Student: The target is the toxin MazF: MSRAVLDQGDIVWINFDPQKGHEQKGRRPAVVLSNADANRLLNTRAILCPISNTDKGIPTQPKLDGRTKTQGVVLCDQVRTVDIVARKAEFIEVMPRDILLEVSDIVYSFIEPL

The starting nanobody, numbered sequentially, is: QVQLQESGGGLVQAGGSLRLSCATSTHKRRPLMTAWFRQAPGKEREFVAVLSMTGSFTDYANSVKNRFTISRDNAKNTVYLQMNSLKPEDTAVYYCAATFRVLLRFEEELFDNWGQGTQVTVSS

Computed backbone of the complex, before any changes:
Amino acid sequence: MSRAVLDQGDIVWINFDPQKGHEQKGRRPAVVLSNADANRLLNTRAILCPISNTDKGIPTQPKLDGRTKTQGVVLCDQVRTVDIVARKAEFIEVMPRDILLEVSDIVYSFIEPL
Amino acid sequence: QVQLQESGGGLVQAGGSLRLSCATSTHKRRPLMTAWFRQAPGKEREFVAVLSMTGSFTDYANSVKNRFTISRDNAKNTVYLQMNSLKPEDTAVYYCAATFRVLLRFEEELFDNWGQGTQVTVSS
């Protein structure tokens, strides 16, 4: 099933090619973190975190569980803004609320004023 | 802020078990990390175990690994420390601590919120 407009918590397939630096590369799942208001302002872009099958067991990487078909850990330290049209984003499923809140709070904790 | 209240301490014989509870009171977000620390008489407070918000990350001090398990209730306001195979060396005041930050090191000065402690005494 495809969605015309992506929303916060959507897990999508997305192309990360060509790869730069230590960032995730290739076609990978990712979770959309930008909310609907932000997405309208961002036009063809969205803020997202990649999901990886490689679990390093570190606290910035919340794990998906059996409530999703997508498996892996969310790479909260690799949050980025990408063009979801150019990178051919494809909706998969919606992330469970509790995992989404942890991901969002981790990202916030990196940028909150001290 | 978050308020933390420990319970479940007491006297137990060596080899026995106890479960400590840390009730968390908050009207906003839950802590990103909740930990147990302990302090024996005349010693520095030391890290015991830590658990992330959803429980997908845990870590333990080497001295308690495989004997203690940190967990949380699915109703989400209580964090537990299951202590098995207790030794006299585990005798201490146990403290629950919390932070709204992700930590790579679990040192007492990095936690912002503390409970009042619960005494655990392990007799020979």
């Amino acid at each position: 099933m495809s969605r015309a407009v992506l929303d916060q918590g959507d897990i999508v397939w997305i192309n990360f090619d060509p790869q730069k630096g230590h960032e995730q590369k290739g076609r990978r799942p990712a979770v959309v973190l930008s909310n609907a208001d932000a997405n309208r302002l961002l036009n063809t872009r969205a803020i997202l975190c990649p999901i990886s099958n490689t679990d390093k067991g570190i606290p910035t990487q919340p794990k998906l569980d059996g409530r999703t078909k997508t498996q892996g850990v969310v790479l909260c330290d690799q949050v980025r803004t990408v063009d979801i049209v150019a990178r051919k984003a494809e909706f998969i499923e919606v992330m469970p609320r509790d995992i989404l809140l942890e991901v969002s709070d981790i990202v916030y904790s990196f940028i909150e004023p001290l | 802020q978050v308020q933390l209240q420990e319970s479940g301490g007491g006297l137990v014989q060596a080899g026995g078990s106890l479960r400590l509870s840390c009730a968390t009171s908050t009207h906003k977000r839950r802590p990103l990390m909740t930990a147990w620390f302990r302090q024996a008489p005349g010693k520095e407070r030391e890290f015991v175990a830590v658990l992330s918000m959803t429980g997908s990350f845990t870590d333990y001090a080497n001295s308690v690994k495989n004997r203690f398990t940190i967990s949380r209730d699915n109703a989400k306001n209580t964090v537990y420390l299951q202590m098995n195979s207790l030794k006299p060396e585990d005798t201490a005041v146990y403290y629950c601590a919390a932070t709204f930050r992700v930590l790579l090191r679990f040192e007492e000065e990095l936690f912002d919120n503390w409970g009042q402690g619960t005494q655990v005494t392990v007799s020979s």

Every structure and effect on binding here comes from computation, not experiment.

The first trial makes Ser52Thr and Arg105Ile in the binder. Ser52, in CDR2, grazes target Glu102, while Arg105, in CDR3, has no steady contact. What happens?

Tutor: Predicted affinity increases, and both swaps are kept. Thr52 rests against target Pro59, while Ile105 makes no lasting contact. The added methyl may suit the proline ring, but neither swap is isolated.

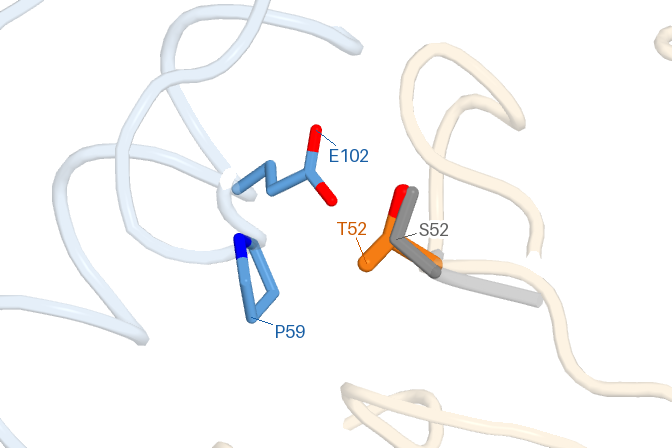
Ser52Thr near target Pro59 and Glu102, with the old side chain gray, the new one orange and target residues blue. Dashes in these pictures mark polar contacts in a single prediction; the text goes by what most predictions agree on, which may be fewer bonds.

Student: Next come Ser56Gln and Phe57Asn in CDR2. Ser56 hydrogen-bonds to the backbone of target Lys63, and Phe57 lies against target Gly57, Ile58 and Pro59.

Tutor: The pair is expected to reduce affinity sharply, and no reliable pose emerges. Losing an aromatic ring against that nonpolar loop could be costly, as could lengthening the serine.

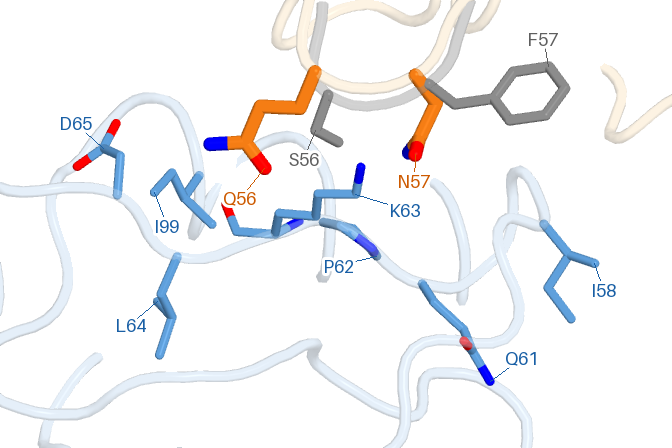
Phe57Asn and Ser56Gln, overlaid on the earlier pose, near target Ile58, Pro62 and Lys63.

Student: What about Lys28Thr, Met53Gln and Arg101Lys? Only Met53, in CDR2, has steady contacts: it touches target Glu102 and Asp105, and its backbone hydrogen-bonds to Glu102.

Tutor: These are predicted to be helpful, and all three carry forward. Gln53 keeps the Glu102 contacts and adds a hydrogen bond to target Asp105. Binder Arg30 now forms a salt bridge with that aspartate and touches target Leu101. An amide plausibly suits this acidic helix better than methionine, though the other swaps may contribute without touching.

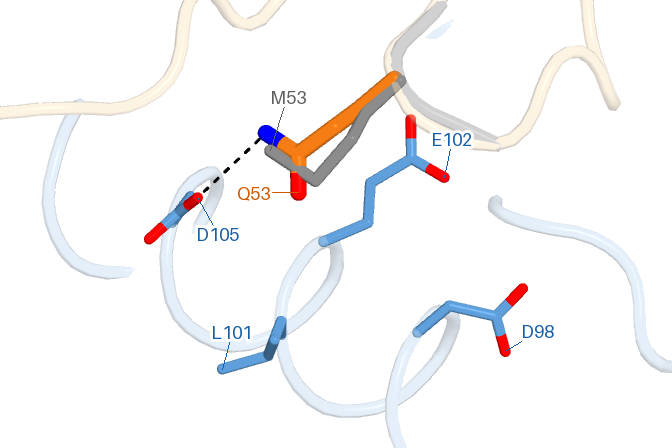
Met53Gln beside target Leu101, Glu102 and Asp105.

Student: Then Arg30Lys, Thr54Lys and Phe100Thr? Arg30 has those new contacts in CDR1, Thr54 touches target Ile99 and hydrogen-bonds to Glu102, and Phe100 brushes target Ser109 and Glu112.

Tutor: Predicted affinity decreases greatly, with no dependable placement of the binder. Lysine might seem suited to an acidic surface, but it may reproduce neither threonine's compact fit nor arginine's hydrogen bonding.

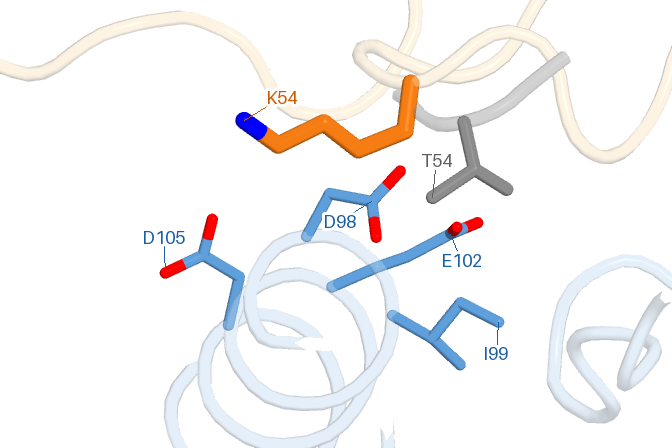
Thr54Lys near target Asp98, Ile99 and Glu102.

Student: Suppose Ser56Gln is paired with Phe57Met, at the positions facing target Lys63 and the Pro59 loop.

Tutor: That is predicted to be very harmful. Both new residues keep the old contacts, but binder Thr52 leaves target Pro59, and Thr54 loses its backbone hydrogen bond to target Glu102. The swaps may unsettle CDR2 as a whole.

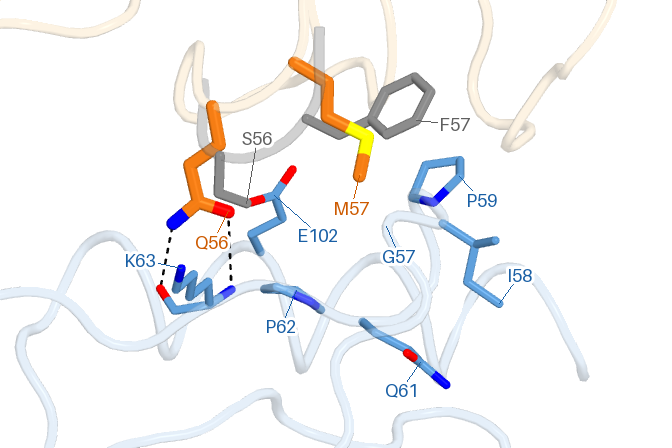
Phe57Met and Ser56Gln beside target Gly57, Ile58, Pro59 and Lys63.

Student: How about Phe100Lys, Phe106Tyr and Glu107Pro in CDR3? Phe100 only skims the target, and the others have no stable contact.

Tutor: They are predicted to be harmless but bring no clear gain, so none is kept. Lys100 still skims target Ser109 and Glu112, and the others stay clear, consistent with peripheral positions.

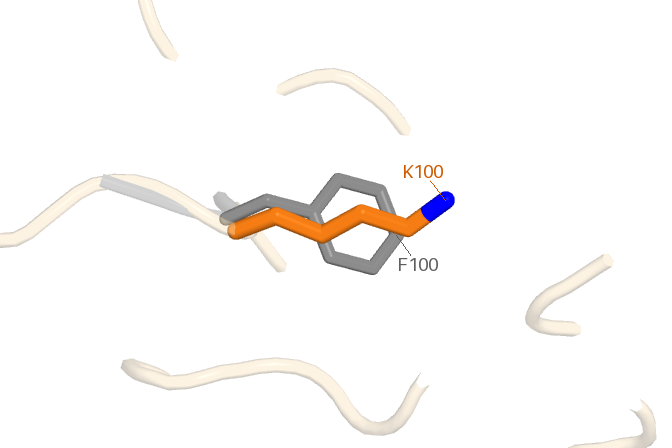
Phe100Lys, with no target residue close enough to draw.

Student: And Leu32Asp with Leu103Ala? Leu32, in CDR1, sits against target Asp105 and Ile106, while Leu103 grazes target Pro59.

Tutor: Predicted affinity decreases steeply, and the binder adopts a different pose. Asp32 forms a salt bridge with target Lys69, and Ala103 touches target Gln71. A carboxylate probably fits poorly between an acid and a hydrophobic residue at the original site.

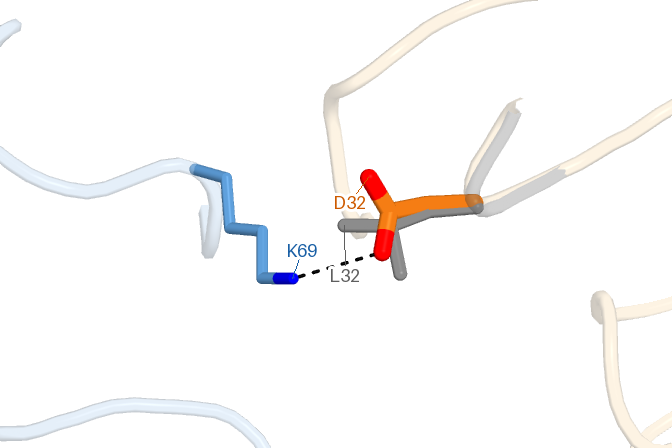
Leu32Asp near target Lys69, with the old binder overlaid on the new pose.

Student: Now Gln53Arg with Glu107Pro. Gln53 hydrogen-bonds to target Glu102 and Asp105, while Glu107 has no steady partner.

Tutor: This is expected to reduce affinity. Arg53 gains a salt bridge with target Asp105, and binder Ser56 touches target Pro62, but Arg30 loses both its contacts. The two arginines may compete for one aspartate. Pro107 was tolerated earlier, making Arg53 the likelier cause.

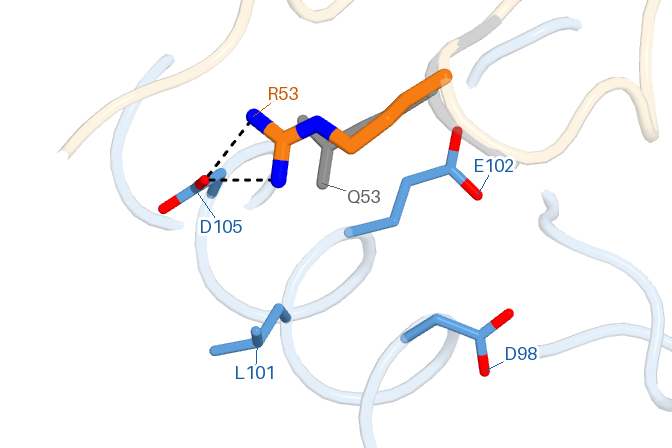
Gln53Arg beside target Leu101, Glu102 and Asp105.

Student: What if Gln53Arg, again replacing that amide, comes with Phe57Tyr and Leu104Phe? Both Phe57 and Leu104 touch target Pro59.

Tutor: The combination is predicted to be harmful. Tyr57 keeps its loop contacts, and Phe104 additionally reaches target Ile58 and Thr60. However, Arg53 again pairs with target Asp105 while Arg30 lets go, which may outweigh the extra packing.

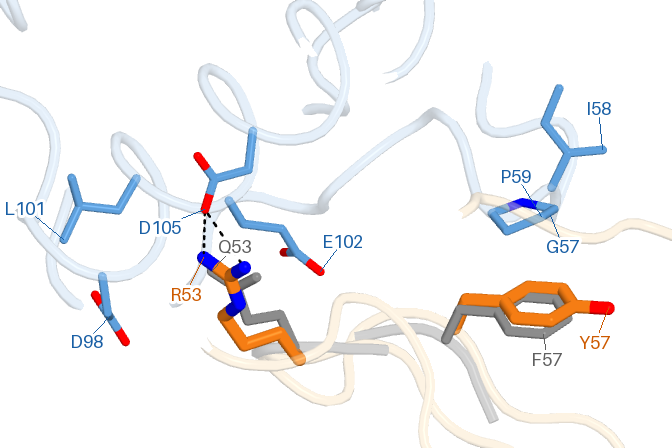
Gln53Arg and Phe57Tyr near target Ile58, Pro59, Glu102 and Asp105.

Student: And Gln53Arg with Thr54Ser and Phe100Pro? Gln53 and Thr54 both hold target Glu102, while Phe100 lies at the rim.

Tutor: A large decrease in affinity is predicted. Arg53 bridges to target Asp105 but lacks the backbone bond to Glu102. Ser54 keeps its hydrogen bonds yet stops packing against target Ile99 and Glu102, suggesting that threonine's methyl matters. Pro100 could also distort CDR3.

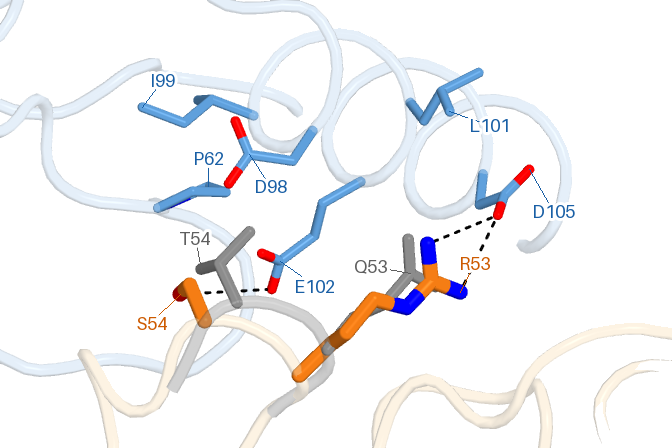
Gln53Arg and Thr54Ser near target Ile99, Glu102 and Asp105.

Student: What do Gln53Ala and Leu104Phe do? They replace the amide at target Asp105 and the leucine on target Pro59.

Tutor: Predicted affinity decreases. Phe104 again spreads across the loop, but Ala53 has no bond to target Asp105. Binder Arg30 loses its contacts, and Arg29 loses a salt bridge with target Glu112. Gln53 may help position CDR1, although Phe104 is not cleared of blame.

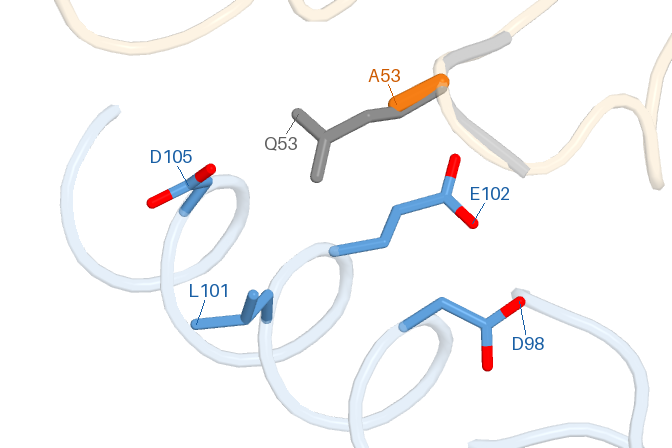
Gln53Ala beside target Glu102 and Asp105.

Student: Next are Leu32Val, Phe57Leu and Leu104Tyr. Leu32 meets target Asp105 and Ile106, and the other two meet the Pro59 loop.

Tutor: They are expected to reduce affinity substantially, and the pose becomes uncertain. All three retain nonpolar surface, so shape may matter as much as hydrophobicity.

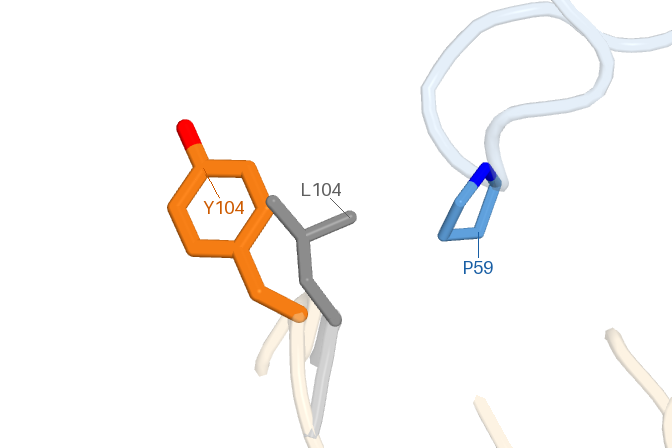
Leu104Tyr, overlaid on the earlier pose, near target Pro59.

Student: What about Thr54Tyr and Ser56Thr, whose current side chains contact target Glu102 and Lys63, respectively?

Tutor: The prediction is that they are very harmful, with no trustworthy complex. Both retain a hydroxyl, but a bulky ring and an added branch may crowd this turn.

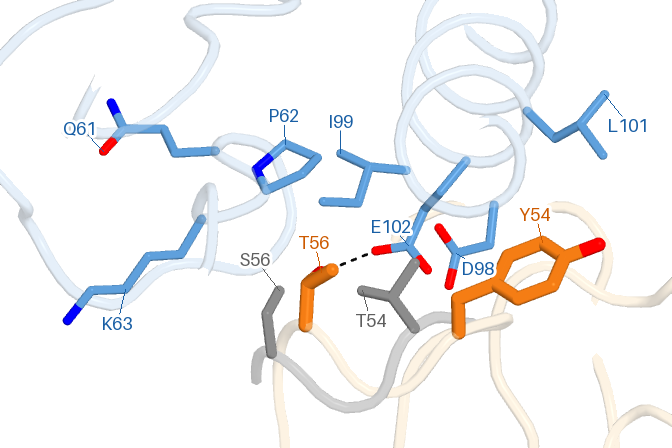
Thr54Tyr and Ser56Thr near target Lys63, Ile99 and Glu102.

Student: And Arg30Asn with Ser56Asn? Arg30 bridges to target Asp105, and Ser56 bonds to the target Lys63 backbone.

Tutor: Predicted affinity decreases markedly. Asn30 hardly reaches Asp105, which binder Arg29 now touches, and Asn56 meets Lys63 without the hydrogen bond. Losing two polar anchors probably explains it.

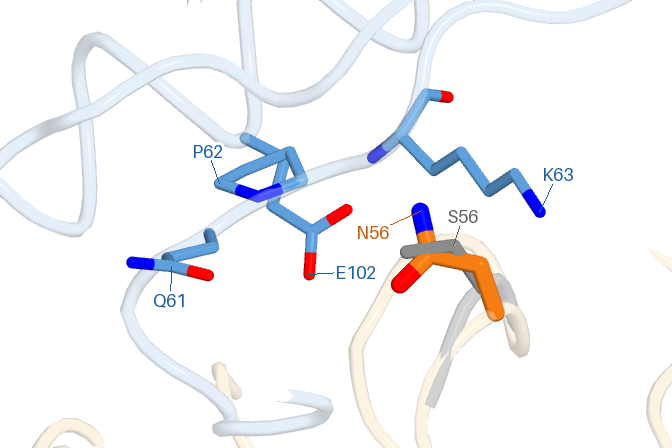
Ser56Asn near target Pro62 and Lys63.

Student: Now Thr52Ser, Phe106Tyr and Glu107Pro. Thr52 rests on target Pro59, and the others have no lasting contact.

Tutor: These are expected to enhance affinity, and they join the best design so far. Ser52 merely brushes target Glu102, and Tyr106 and Pro107 stay off the target, so contacts do not explain the gain. Evidently the first trial's threonine is dispensable in this setting.

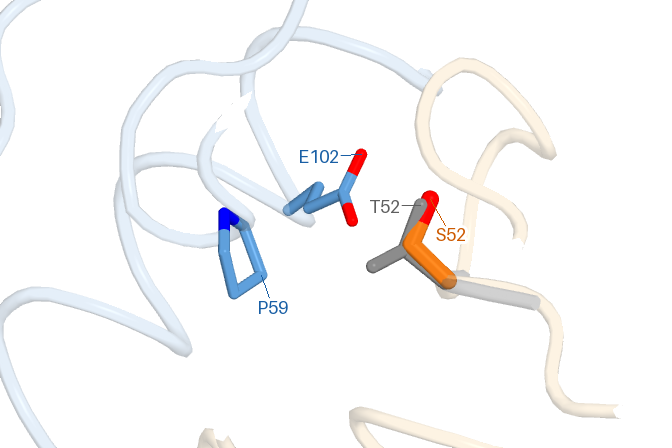
Thr52Ser near target Pro59 and Glu102.

Student: From there, what about Leu32Pro, Ser56Val and Leu103Gly? The old residues touch the target at Asp105 and Ile106, at Lys63, and faintly at Pro59.

Tutor: They are predicted to be strongly harmful, and no convincing pose is found. Valine removes a hydrogen-bonding hydroxyl, while proline and glycine may reshape their loops.

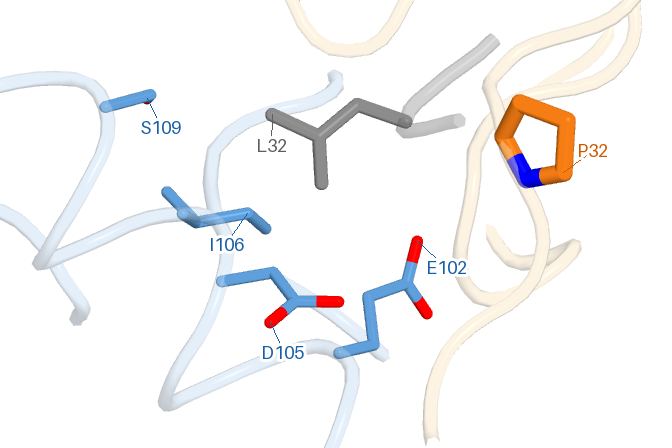
Leu32Pro, overlaid on the earlier pose, near target Asp105 and Ile106.

Student: And Ser52Arg, Gln53Val and Val102Thr? Ser52 grazes target Glu102, Gln53 bonds to it and Asp105, and Val102, in CDR3, sits against target Pro59, Thr60 and Ile106.

Tutor: Predicted affinity decreases heavily, leaving the binding mode unresolved. Arginine's bulk, the missing amide or a hydroxyl in a largely nonpolar spot could each be responsible.

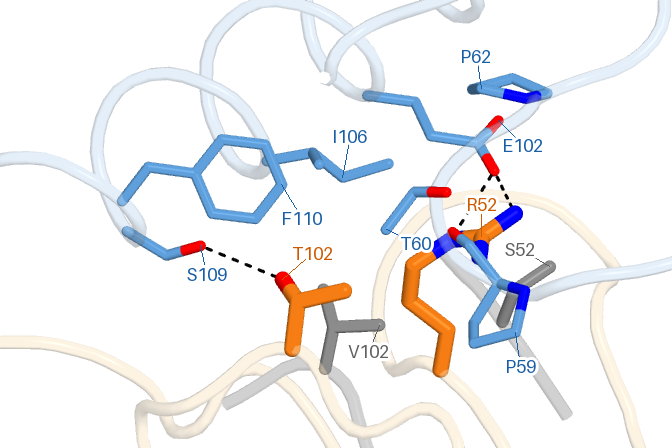
Val102Thr and Ser52Arg near target Pro59, Glu102 and Ile106.

Student: What of Phe100Gly, Val102Ile and Leu103Lys? Val102 fills that same spot, while its two neighbors touch the target only lightly.

Tutor: They are expected to reduce affinity greatly. Ile102 keeps valine's partners, and Gly100 and Lys103 remain marginal, so the contacts offer little explanation. A change in CDR3's shape or flexibility is possible.

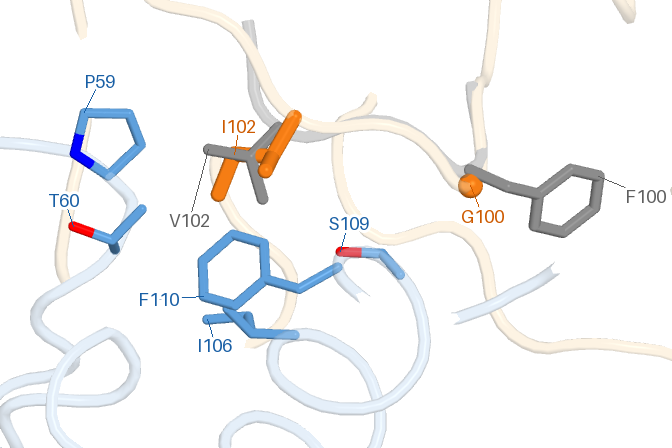
Val102Ile and Phe100Gly near target Pro59, Thr60, Ile106 and Ser109.

Student: Which design is best overall?

Tutor: The one with Lys28Thr, Met53Gln, Arg101Lys, Arg105Ile, Phe106Tyr and Glu107Pro. Its predicted affinity is far above the start's, and its interface is confidently modelled: QVQLQESGGGLVQAGGSLRLSCATSTHTRRPLMTAWFRQAPGKEREFVAVLSQTGSFTDYANSVKNRFTISRDNAKNTVYLQMNSLKPEDTAVYYCAATFKVLLIYPEELFDNWGQGTQVTVSS

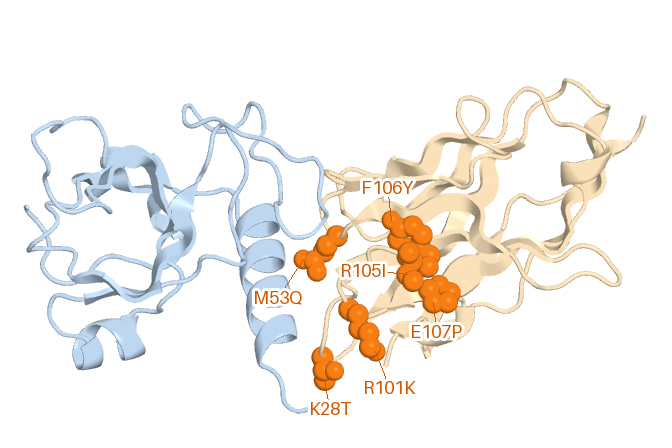
The final complex, with the target pale blue, the binder pale orange and side chains differing from the start as orange spheres.

Student: So what does this target want?

Tutor: The predictions favor polar partners for its acidic residues: binder Gln53 and Thr54 at target Glu102, Gln53 and Arg30 at target Asp105, and Arg29 at target Glu112. They favor nonpolar cover nearby, with binder Met33, Phe57, Val102 and Leu104 around target Pro59, and Leu32 and Val102 on target Ile106. A small serine at binder position 56 suits the target Lys63 backbone.

They disfavor arginine or alanine at binder position 53, bulk at 54 or 56, an acid at 32, and losing Arg30 or Phe57. Because the swaps came in groups, these individual preferences remain inferences, and an added salt bridge or wider packing does not guarantee higher predicted affinity.